# Mutations at the interface of an antibody Fv with a nucleotidyltransferase domain protein

The target was a polymerase beta nucleotidyltransferase domain-containing protein from Actinomycetes, possibly represented by a single domain. The site comprised two helical segments with neighbouring loops and strands.

Target sequence: MYRPLSELMSVSFGPVPVLTDALAGLEGVERAYIYGSWAARYNGEPGLPPADVDVLVVGAPDADAIFDLAEEASRRLRREVNVHRVSAAAWEARTDDPFLTSVRGRPLVRLNLDLEAQ

Starting Fv: VH: QVHLVQSGAEVKKPGASVKVSCKASGYTFTKHAIHWVRQAPGQRLEWMGWILPSFDLTRYSQKFQDRVTITRDTSASTAYMELSSLRSEDTAVYYCALVGGGRDSLAFDIWGQGTMVTVSS VL: DIVMTQSPDSLAVSLGERATINCKSSQNLYNSDLQKNLLAWYQQKPGQPPKLLFYWTSTRESGVPDRFSGSGSGTDFTLTISSLQAEDVAVYYCHQRLQEPYTFGGGTKVEIK

The two are predicted to dock like this:
């Protein structure tokens, strides 16, 4: 079963602008990044095509709102969107947390949530 | 300068619906959630729900869940709140509001002017 | 739902004197990720929308005069006007943003004695 190329390109283009717009509007979010294999491919590291989009959210957004956002983002991007939230304090601390150490040690795509005047 | 401008006052009969508009300007419409808050005469403010315009994603107060619908038209930079099956106790000023400062302030520093909705026979 | 209870319902204060408004929440408003109590204060004058005074309990919104101060923690919060001015006649509301539904207090009407 084939999908048209145009449909595949539409799914592939979305993550940065789609997540940037949504997360900029989500109250409680300070910063956000895409990490994991998608960010690695975006930055030119070789590997398998990413199956999902891993998002790190720094701040204190409402947990239910983040869950709803992740589900809607997955629907729009036609990929699983996994959101991991950390507090600003945990992100700023240079801790022994293996997860945060791993995230910091690999390519990140920072989402520009700071709004331009238009 | 960020502005929220609402539609004019409405008079409705019980059982009808009302749709209030909130036109945003001075910022990128998709970059802020818009909340709806109402205030019956002489009563406290009451939060109704919000929309994230980029995703058309809504969350509602359980009290209003069955009767409220919040929508938007991104091309018009406008959010809408529709309340159905109106009762006399729905007589109130309806406000739209947003968090315009830091997203983590969680405080409404930008408000529309309010729309009076009167429900009477 | 988090119940927000304000006291007093109304308060008459002479010009230049202190006005004290209390707000009590039915649950602790502390958010450990922000390390803040998620309590805001609003001022509302007749025919106008609310105006933000404080967020995170004690953080002053731009343009709010120094005579206003917000304090408290956990479940007990206070808005103080150290020297009441004529322009401070309004109804004051506290508001929590810890969890949905985001509830408001019943208001405190401040008048000049």
């Amino acid at each position: 079963m084939y999908r048209p190329l145009s449909e595949l390109m539409s799914v592939s283009f979305g993550p940065v602008p789609v997540l940037t717009d949504a997360l900029a509007g989500l109250e409680g979010v300070e910063r956000a990044y895409i990490y994991g294999s998608w960010a690695a491919r975006y930055n030119g590291e070789p590997g398998l095509p990413p199956a999902d989009v891993d998002v790190l959210v720094v701040g204190a957004p409402d947990a239910d709102a983040i869950f709803d956002l992740a589900e809607e983002a997955s629907r729009r991007l036609r990929r699983e969107v996994n959101v991991h939230r950390v507090s600003a304090a945990a992100w700023e601390a240079r801790t022994d947390d293996p997860f945060l150490t791993s995230v910091r040690g690999r390519p990140l795509v920072r989402l520009n949530l700071d709004l331009e005047a238009q | 300068q960020v502005h929220l401008v609402q539609s004019g006052a409405e008079v409705k009969k019980p059982g009808a619906s009302v749709k209030v508009s909130c036109k945003a300007s001075g910022y990128t419409f998709t970059k802020h959630a818009i909340h709806w808050v109402r205030q019956a005469p002489g009563q406290r403010l009451e939060w109704m729900g919000w929309i994230l315009p980029s995703f058309d994603l809504t969350r509602y107060s359980q009290k209003f869940q069955d009767r409220v619908t919040i929508t938007r038209d991104t091309s018009a930079s406008t959010a809408y709140m529709e309340l159905s099956s109106l009762r006399s106790e729905d007589t109130a000023v309806y406000y739209c509001a947003l968090v315009g400062g830091g997203r983590d302030s969680l405080a409404f520093d930008i408000w529309g002017q309010g729309t009076m909705v009167t429900v009477s026979s | 739902d988090i119940v927000m209870t304000q006291s007093p319902d109304s308060l008459a204060v002479s010009l230049g004197e202190r006005a004290t408004i209390n707000c009590k929440s039915s649950q602790n408003l502390y958010n450990s990720d922000l390390q803040k109590n998620l309590l805001a204060w609003y001022q509302q004058k007749p025919g106008q929308p609310p105006k933000l005074l404080f967020y995170w309990t004690s953080t002053r919104e731009s343009g709010v005069p120094d005579r206003f101060s917000g304090s408290g923690s956990g479940t007990d919060f206070t808005l103080t006007i150290s020297s009441l001015q004529a322009e401070d006649v309004a109804v004051y509301y506290c508001h929590q943003r810890l969890q949905e539904p985001y509830t408001f207090g019943g208001g405190t009407k401040v008048e000049i004695k």

Nothing was measured experimentally; all structures and effects on binding were computed. Heavy- and light-chain residues carry the prefixes H: and L: and are numbered sequentially along each chain, while target residues have no prefix. Each candidate was made from, and compared with, the best design so far, called the parent.

One helical segment presented V18, D21, A22, A24 and G25 and led into a loop bearing E27. The other presented acidic D64, D68 and E72 alongside A65, L69, A73 and R76. The light chain faced A60, D62, R85 and S87.

## The helical face and the E27 loop

Candidate 1 carried H:K31→H in CDR-H1. The lysine had formed a salt bridge with D21, lain against A24 and L115, and shared a backbone hydrogen bond with G25. Following this mutation, the target was predicted to be bound better, and the candidate became the parent. The histidine hydrogen-bonded to D21 and still touched A24, although contacts with L115 and between H:L52 and A22 were lost. A compact polar ring may have suited this helix better than a flexible lysine.

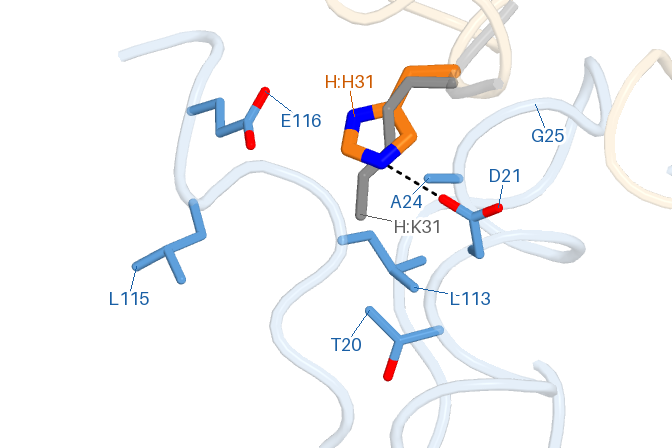
H:K31→H is shown near D21, A24 and L115, with the old side chain in gray, the new one in orange and target residues in blue. These views use one predicted model apiece and draw its polar contacts as dashes; a bond that most other predictions lack is treated as absent in the text.

Candidate 2 combined H:H31→K, H:L57→I and H:R103→G. H:H31 had bonded to D21, and H:L57 had rested on D68 and L69. In CDR-H3, H:R103 had touched A24 and L113, bonded to the G28 and V29 backbone, and paired with D114. In brief, predicted binding was far worse, and the parent was kept. No reliable pose emerged. Glycine may have removed contacts and loosened the loop, but its effect was not isolated.

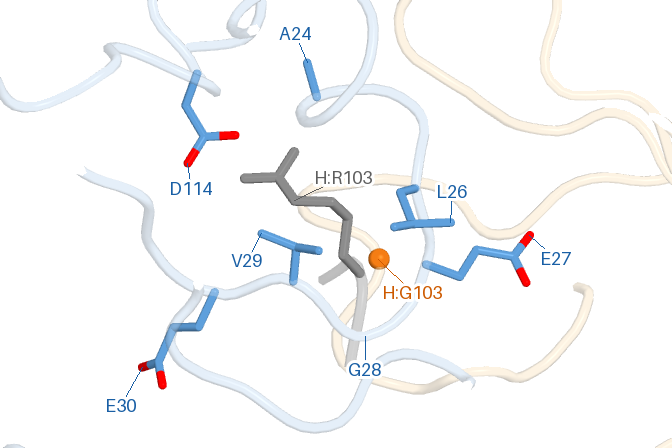
H:R103→G is laid onto the earlier pose, near A24, G28, V29 and D114.

Candidate 3 carried H:F55→G in CDR-H2. The ring had spanned both helices, touching V18, A22, L69, E72, A73 and R76, while its backbone bonded to R76. With the parent as the baseline, the mutation sharply lowered computed affinity and was dropped. The complex could not be modelled with confidence, probably because glycine left this largely nonpolar patch uncovered.

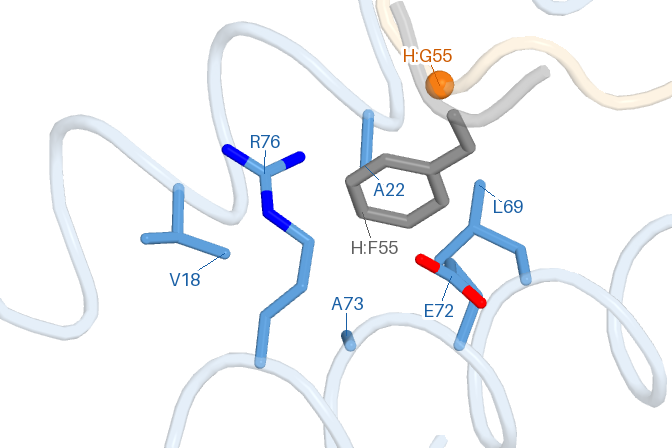
H:F55→G is shown among V18, A22, L69, E72, A73 and R76.

Candidate 4 joined H:L52→T, H:R103→S and L:D33→E. H:L52 had lain against G25, H:R103 had reached the E27 loop and D114, and L:D33 had paired with R85 beside S87. In the model, these mutations rendered the Fv much less sticky toward the target, and none was kept. Its placement was uncertain. The shorter, polar heavy-chain residues or the longer acid could each have spoiled the fit.

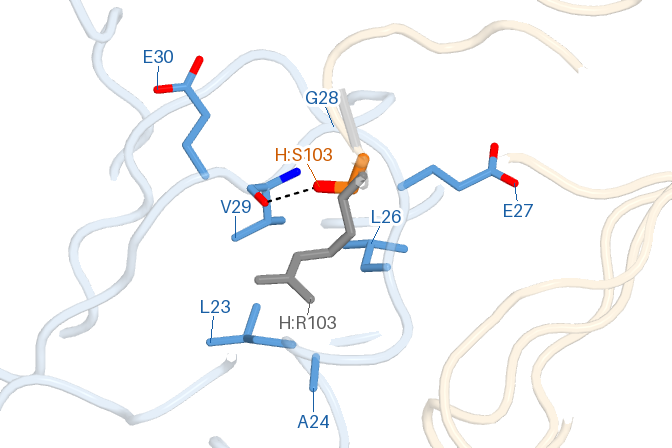
H:R103→S is shown beside the target segment from L23 to E30.

Candidate 5 carried H:H32→R, H:A33→I and L:D33→A. H:H32 had only grazed G25, H:A33 had shared a backbone hydrogen bond with it, and L:D33 had paired with R85. The variant looked like a worse predicted binder than the parent and was set aside. H:R32 remained marginal, H:I33 met L26 and E27 but lacked the G25 bond, and L:A33 touched A60 and S87 with no salt bridge. Nearby, H:H31 and H:S54 gained hydrogen bonds, while H:R103 lost its bond to G28. The lost polar interactions may have outweighed the gains.

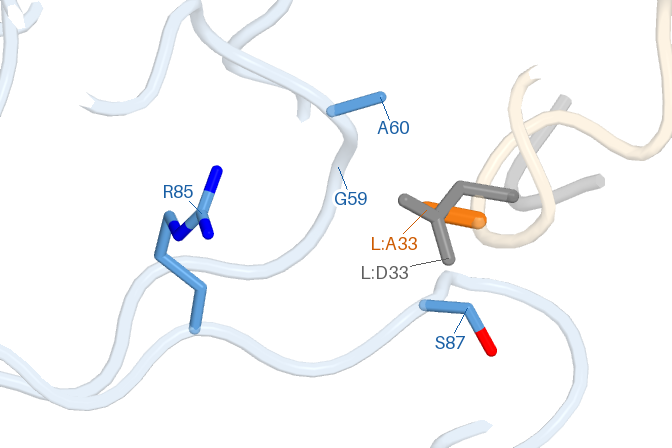
L:D33→A is shown with G59, A60, R85 and S87.

Candidate 6 introduced H:L106→R in CDR-H3, where leucine had rested against E27. In a word, the prediction was worse, so the parent stood. The arginine merely brushed G28 and formed no salt bridge with E27, and H:R103 lost its pairing with D114. Because L:R97 already supplied E27 with a positive partner, a nonpolar wall was probably more useful here than another charge.

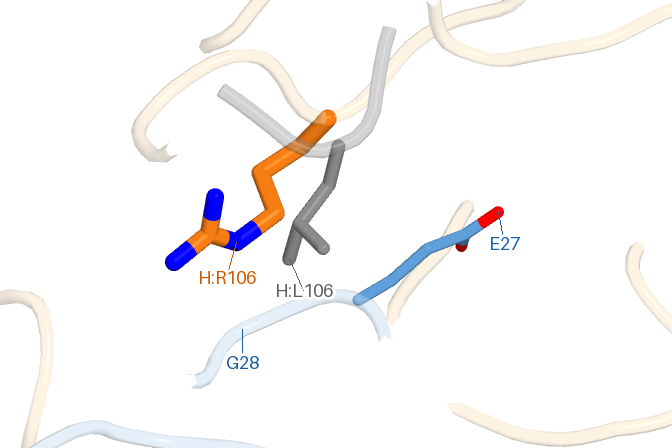
H:L106→R is shown beside E27 and G28.

Candidate 7 combined H:F55→L, H:R103→K and H:D104→I. H:F55 had spanned the helices, H:R103 had engaged the E27 loop, L113 and D114, and H:D104 had scarcely reached G28. Relative to the parent, the set raised predicted affinity, and all three mutations were carried forward. H:L55 covered A22, L69 and E72, H:K103 bonded to the backbone of A24 and G28, and H:I104 settled against G28 and E30. H:S54 also gained a bond to the A22 backbone. Replacing an acid near E30 with a nonpolar group plausibly helped, although the individual contributions were not separated.

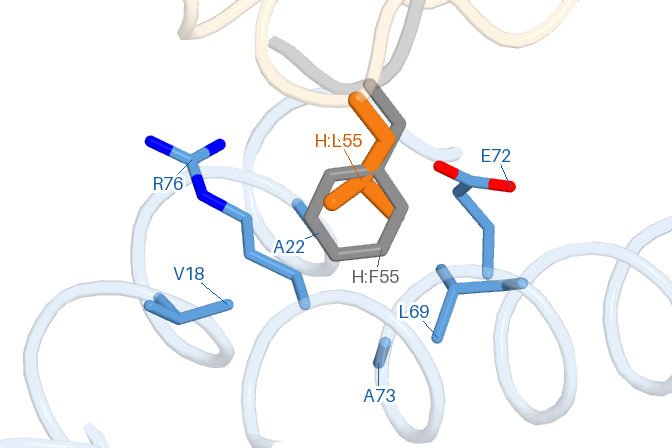
H:F55→L is shown with V18, A22, L69, E72 and R76.

## The light-chain edge and the polar contacts of CDR-H1 and CDR-H2

Candidate 8 carried L:N31→D in CDR-L1, where asparagine had made only glancing contact with A60. The mutation left the modelled Fv about as sticky as before and was not adopted. The aspartate likewise skimmed A60, and elsewhere H:L55 picked up contact with R76. This peripheral position apparently offered the new charge little to attract or repel.

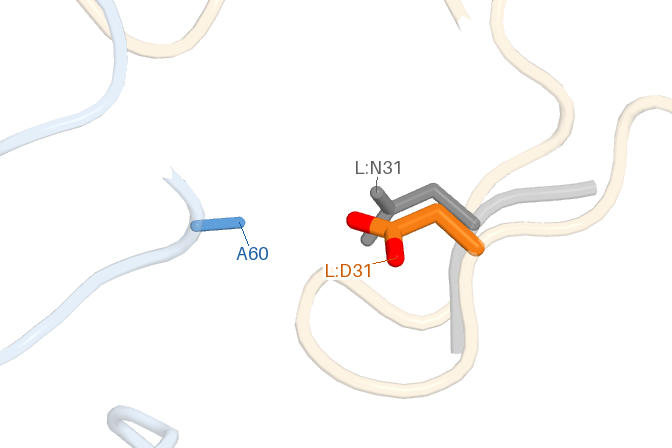
L:N31→D is shown next to A60.

Candidate 9 joined H:T30→D, H:H35→P and H:R59→F. H:T30 had lain at the fringe of D21 and G25, H:H35 had hydrogen-bonded to E27, and H:R59 had formed salt bridges with D64 and D68 while touching A65. The variant looked like a far worse binder in the prediction and was discarded. No dependable pose was found. Each change was a plausible cause: aspartate put like charge near D21, proline could not donate the bond to E27, and phenylalanine could not pair with acids.

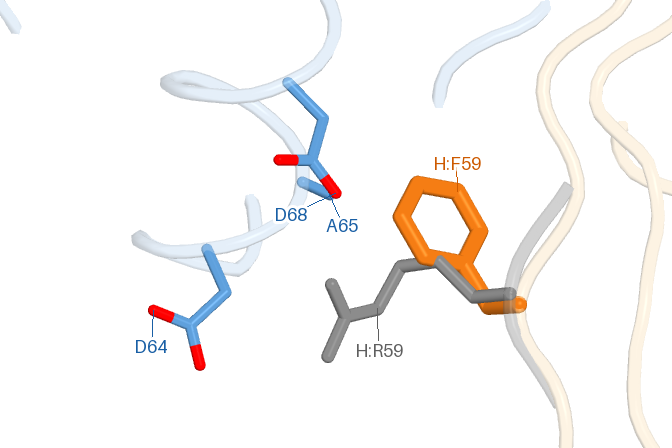
H:R59→F is laid onto the earlier pose, facing D64, A65 and D68.

Candidate 10 introduced H:S54→R in CDR-H2. The serine had sat against D21 and bonded to the A22 backbone. Following this mutation, the target was expected to be bound far more weakly, and serine was retained. The Fv could not be placed reliably. Despite the nearby acid, there was probably too little room for arginine so close to the helix.

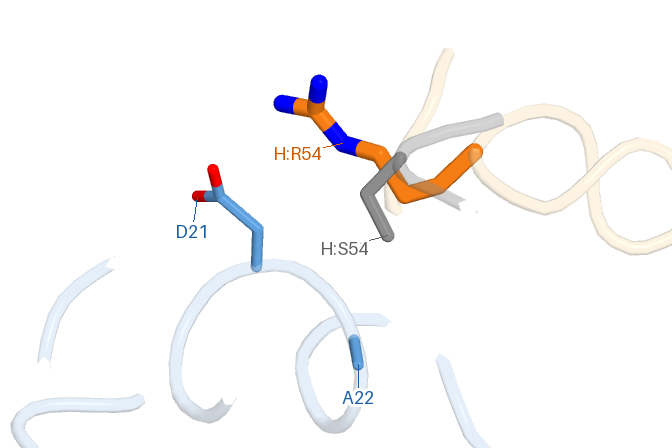
H:S54→R is shown beside D21 and A22.

Candidate 11 carried H:A33→H, H:S54→M and H:I104→Q. H:A33 had bonded to G25, H:S54 had engaged D21 and A22, and H:I104 had covered G28 and E30. Put briefly, computed binding was far worse, and the parent remained. H:H33 contacted L26 and E27, bonding to the E27 backbone instead of G25. H:M54 touched D21 and A22 and made a backbone bond to R76, while H:Q104 hardly met the target. H:R59 gained a salt bridge with D62, but H:W50, H:L55 and H:L57 lost contact with A65, A22 and L69, respectively. The larger residues may have displaced CDR-H2 from the helices.

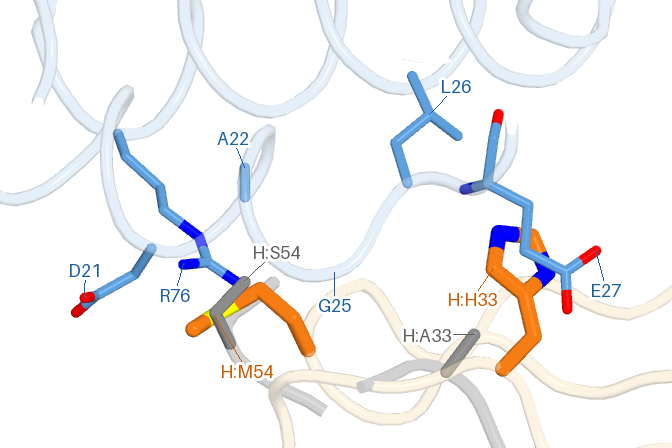
H:S54→M and H:A33→H are shown with D21, A22, G25, L26, E27 and R76.

Candidate 12 carried H:A33→T alone, replacing the alanine whose backbone had bonded to G25. Against the parent baseline, the mutation raised predicted affinity, and this candidate became the parent. Threonine preserved that bond and added one from its side chain to the G25 backbone, although H:S54 lost its bond to A22. A small hydroxyl-bearing residue seemed able to reach the exposed backbone without disturbing the main-chain pairing, which both the isoleucine and histidine variants had lacked.

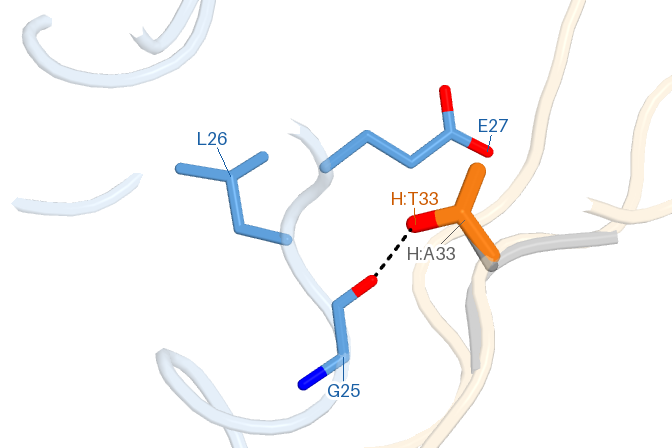
H:A33→T is shown beside G25, L26 and E27.

## The acidic helix and the margins of the site

Candidate 13 combined H:Y27→H, H:L55→V and H:K103→P. H:Y27 had made no consistent target contact, H:L55 had touched A22, L69, E72 and R76, and H:K103 had bonded to A24 and G28 beside L115. The set rendered the modelled Fv far less sticky and was rejected. Its pose was unresolved. Valine may have been too short to span the helices, and proline, which donates no hydrogen bond, may have disrupted CDR-H3. An indirect effect of H:Y27→H was also possible.

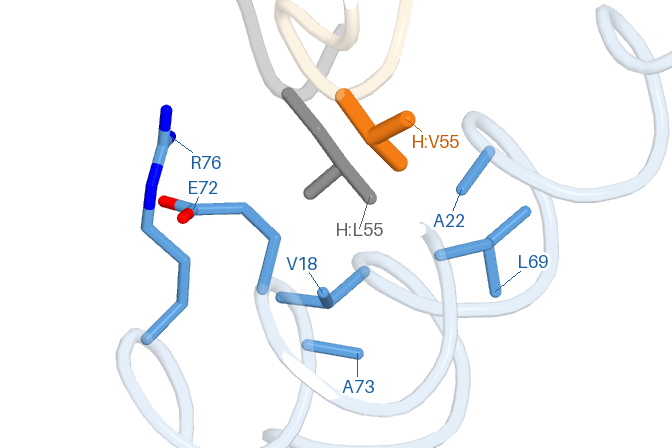
H:L55→V is laid onto the earlier pose, among A22, L69, E72 and R76.

Candidate 14 introduced H:R59→L, at the arginine that had paired with D64 and D68 and lain over A65. The variant looked like a much poorer predicted binder and was not kept. No well-defined complex resulted. Like the earlier combination containing phenylalanine here, but with no accompanying mutations, it suggested that this acidic patch needed a positive partner.

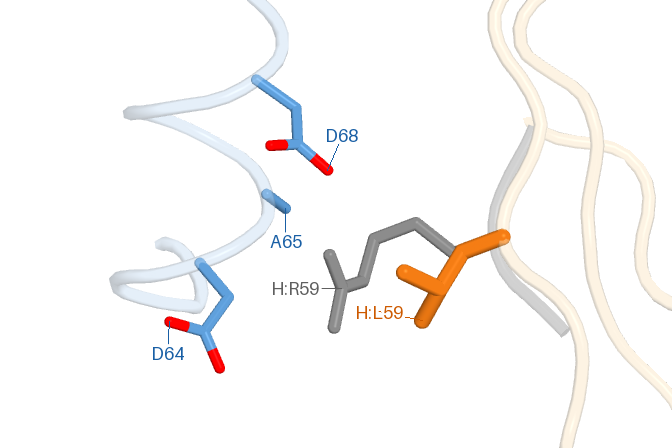
H:R59→L is laid onto the earlier pose, opposite D64, A65 and D68.

Candidate 15 carried H:L55→W, where leucine had contacted A22, L69, E72 and R76. Following this mutation, the target was predicted to be bound far worse, and leucine stayed. The binding geometry was uncertain. Since phenylalanine and leucine had both been accommodated and glycine had not, the patch appeared to accept a limited size range that tryptophan exceeded.

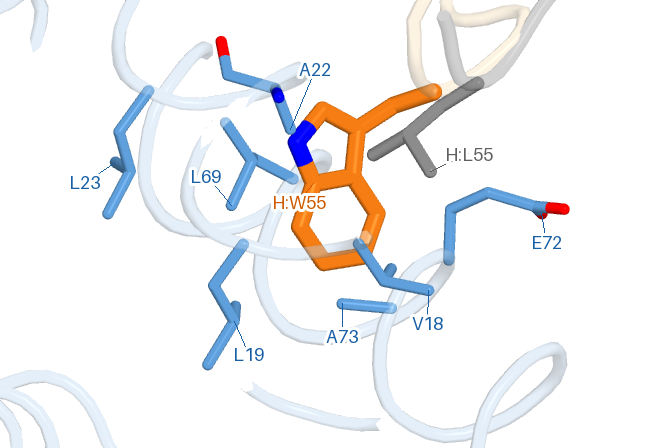
H:L55→W is laid onto the earlier pose, near V18, A22, L69, E72 and A73.

Candidate 16 joined H:T28→R, L:D33→M and L:E100→T. H:T28 had just reached E116, L:D33 had paired with R85 and touched S87, and L:E100 had sat near the similarly charged D62. In short, the binding prediction was far worse, and the parent was unchanged. No trustworthy pose was obtained. Losing the R85 salt bridge may have cost more than any relief of repulsion near D62, but the cause could not be assigned.

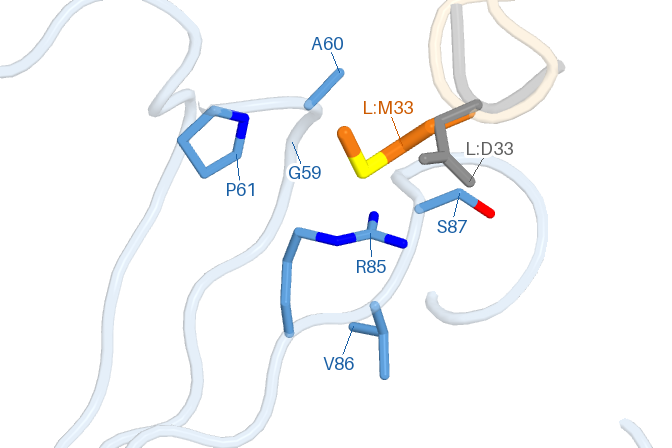
L:D33→M is laid onto the earlier pose, beside A60, R85 and S87.

Candidate 17 combined H:T28→N, H:H31→V and H:K103→D. H:T28 had grazed E116, H:H31 had bonded to D21 and touched A24, and H:K103 had engaged A24, G28 and L115. With the parent as the baseline, the set greatly lowered computed affinity and was dropped. The Fv had no convincing placement. Valine could not replace the D21 hydrogen bond, and aspartate brought negative charge toward an acidic region, so either may have contributed.

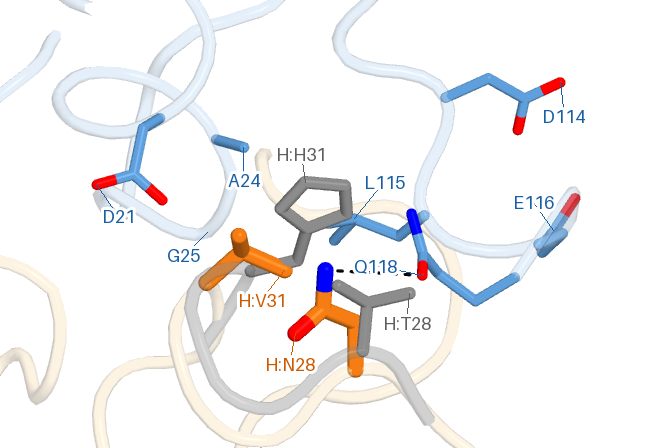
H:H31→V and H:T28→N are shown with D21, A24, L115 and E116.

## The whole interface

Candidate 12 was the best design overall. It carried H:K31→H, H:A33→T, H:F55→L, H:R103→K and H:D104→I, had a confidently modelled interface, and was predicted to bind far better than the starting Fv.

Final Fv: VH: QVHLVQSGAEVKKPGASVKVSCKASGYTFTHHTIHWVRQAPGQRLEWMGWILPSLDLTRYSQKFQDRVTITRDTSASTAYMELSSLRSEDTAVYYCALVGGGKISLAFDIWGQGTMVTVSS VL: DIVMTQSPDSLAVSLGERATINCKSSQNLYNSDLQKNLLAWYQQKPGQPPKLLFYWTSTRESGVPDRFSGSGSGTDFTLTISSLQAEDVAVYYCHQRLQEPYTFGGGTKVEIK

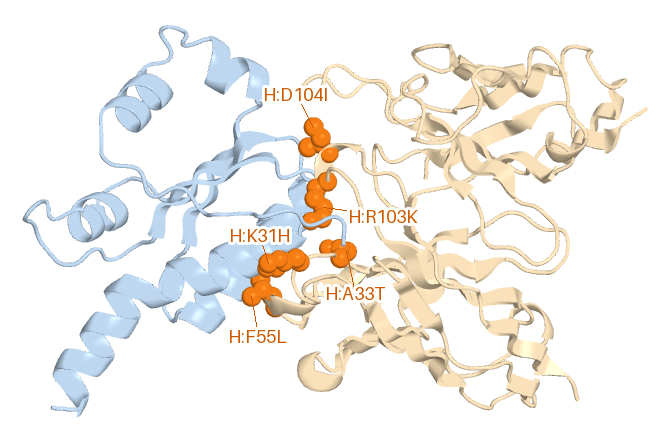
The final complex is shown with the target in pale blue, the Fv in pale orange and side chains that differ from the start as orange spheres.

The predictions favored compact hydrogen-bonding residues along the D21–G25 helix, namely H:H31, H:T33 and H:S54, and a medium-sized hydrophobe such as H:L55 between the helices. They favored a positive H:R59 opposite D64 and D68, and a nonpolar H:L106 against E27, which H:H35 and L:R97 also held. Support for a basic H:K103, a nonpolar H:I104 near E30 and an acidic L:D33 facing R85 came only from combined mutations, as did that for H:H35.

The clearest changes to avoid were glycine or tryptophan in place of H:L55, arginine in place of H:S54 or H:L106, and loss of the H:R59 charge. Although the site was acidic, added positive charge did not by itself improve predicted binding; side chains apparently had to fit the available space and reach a specific partner.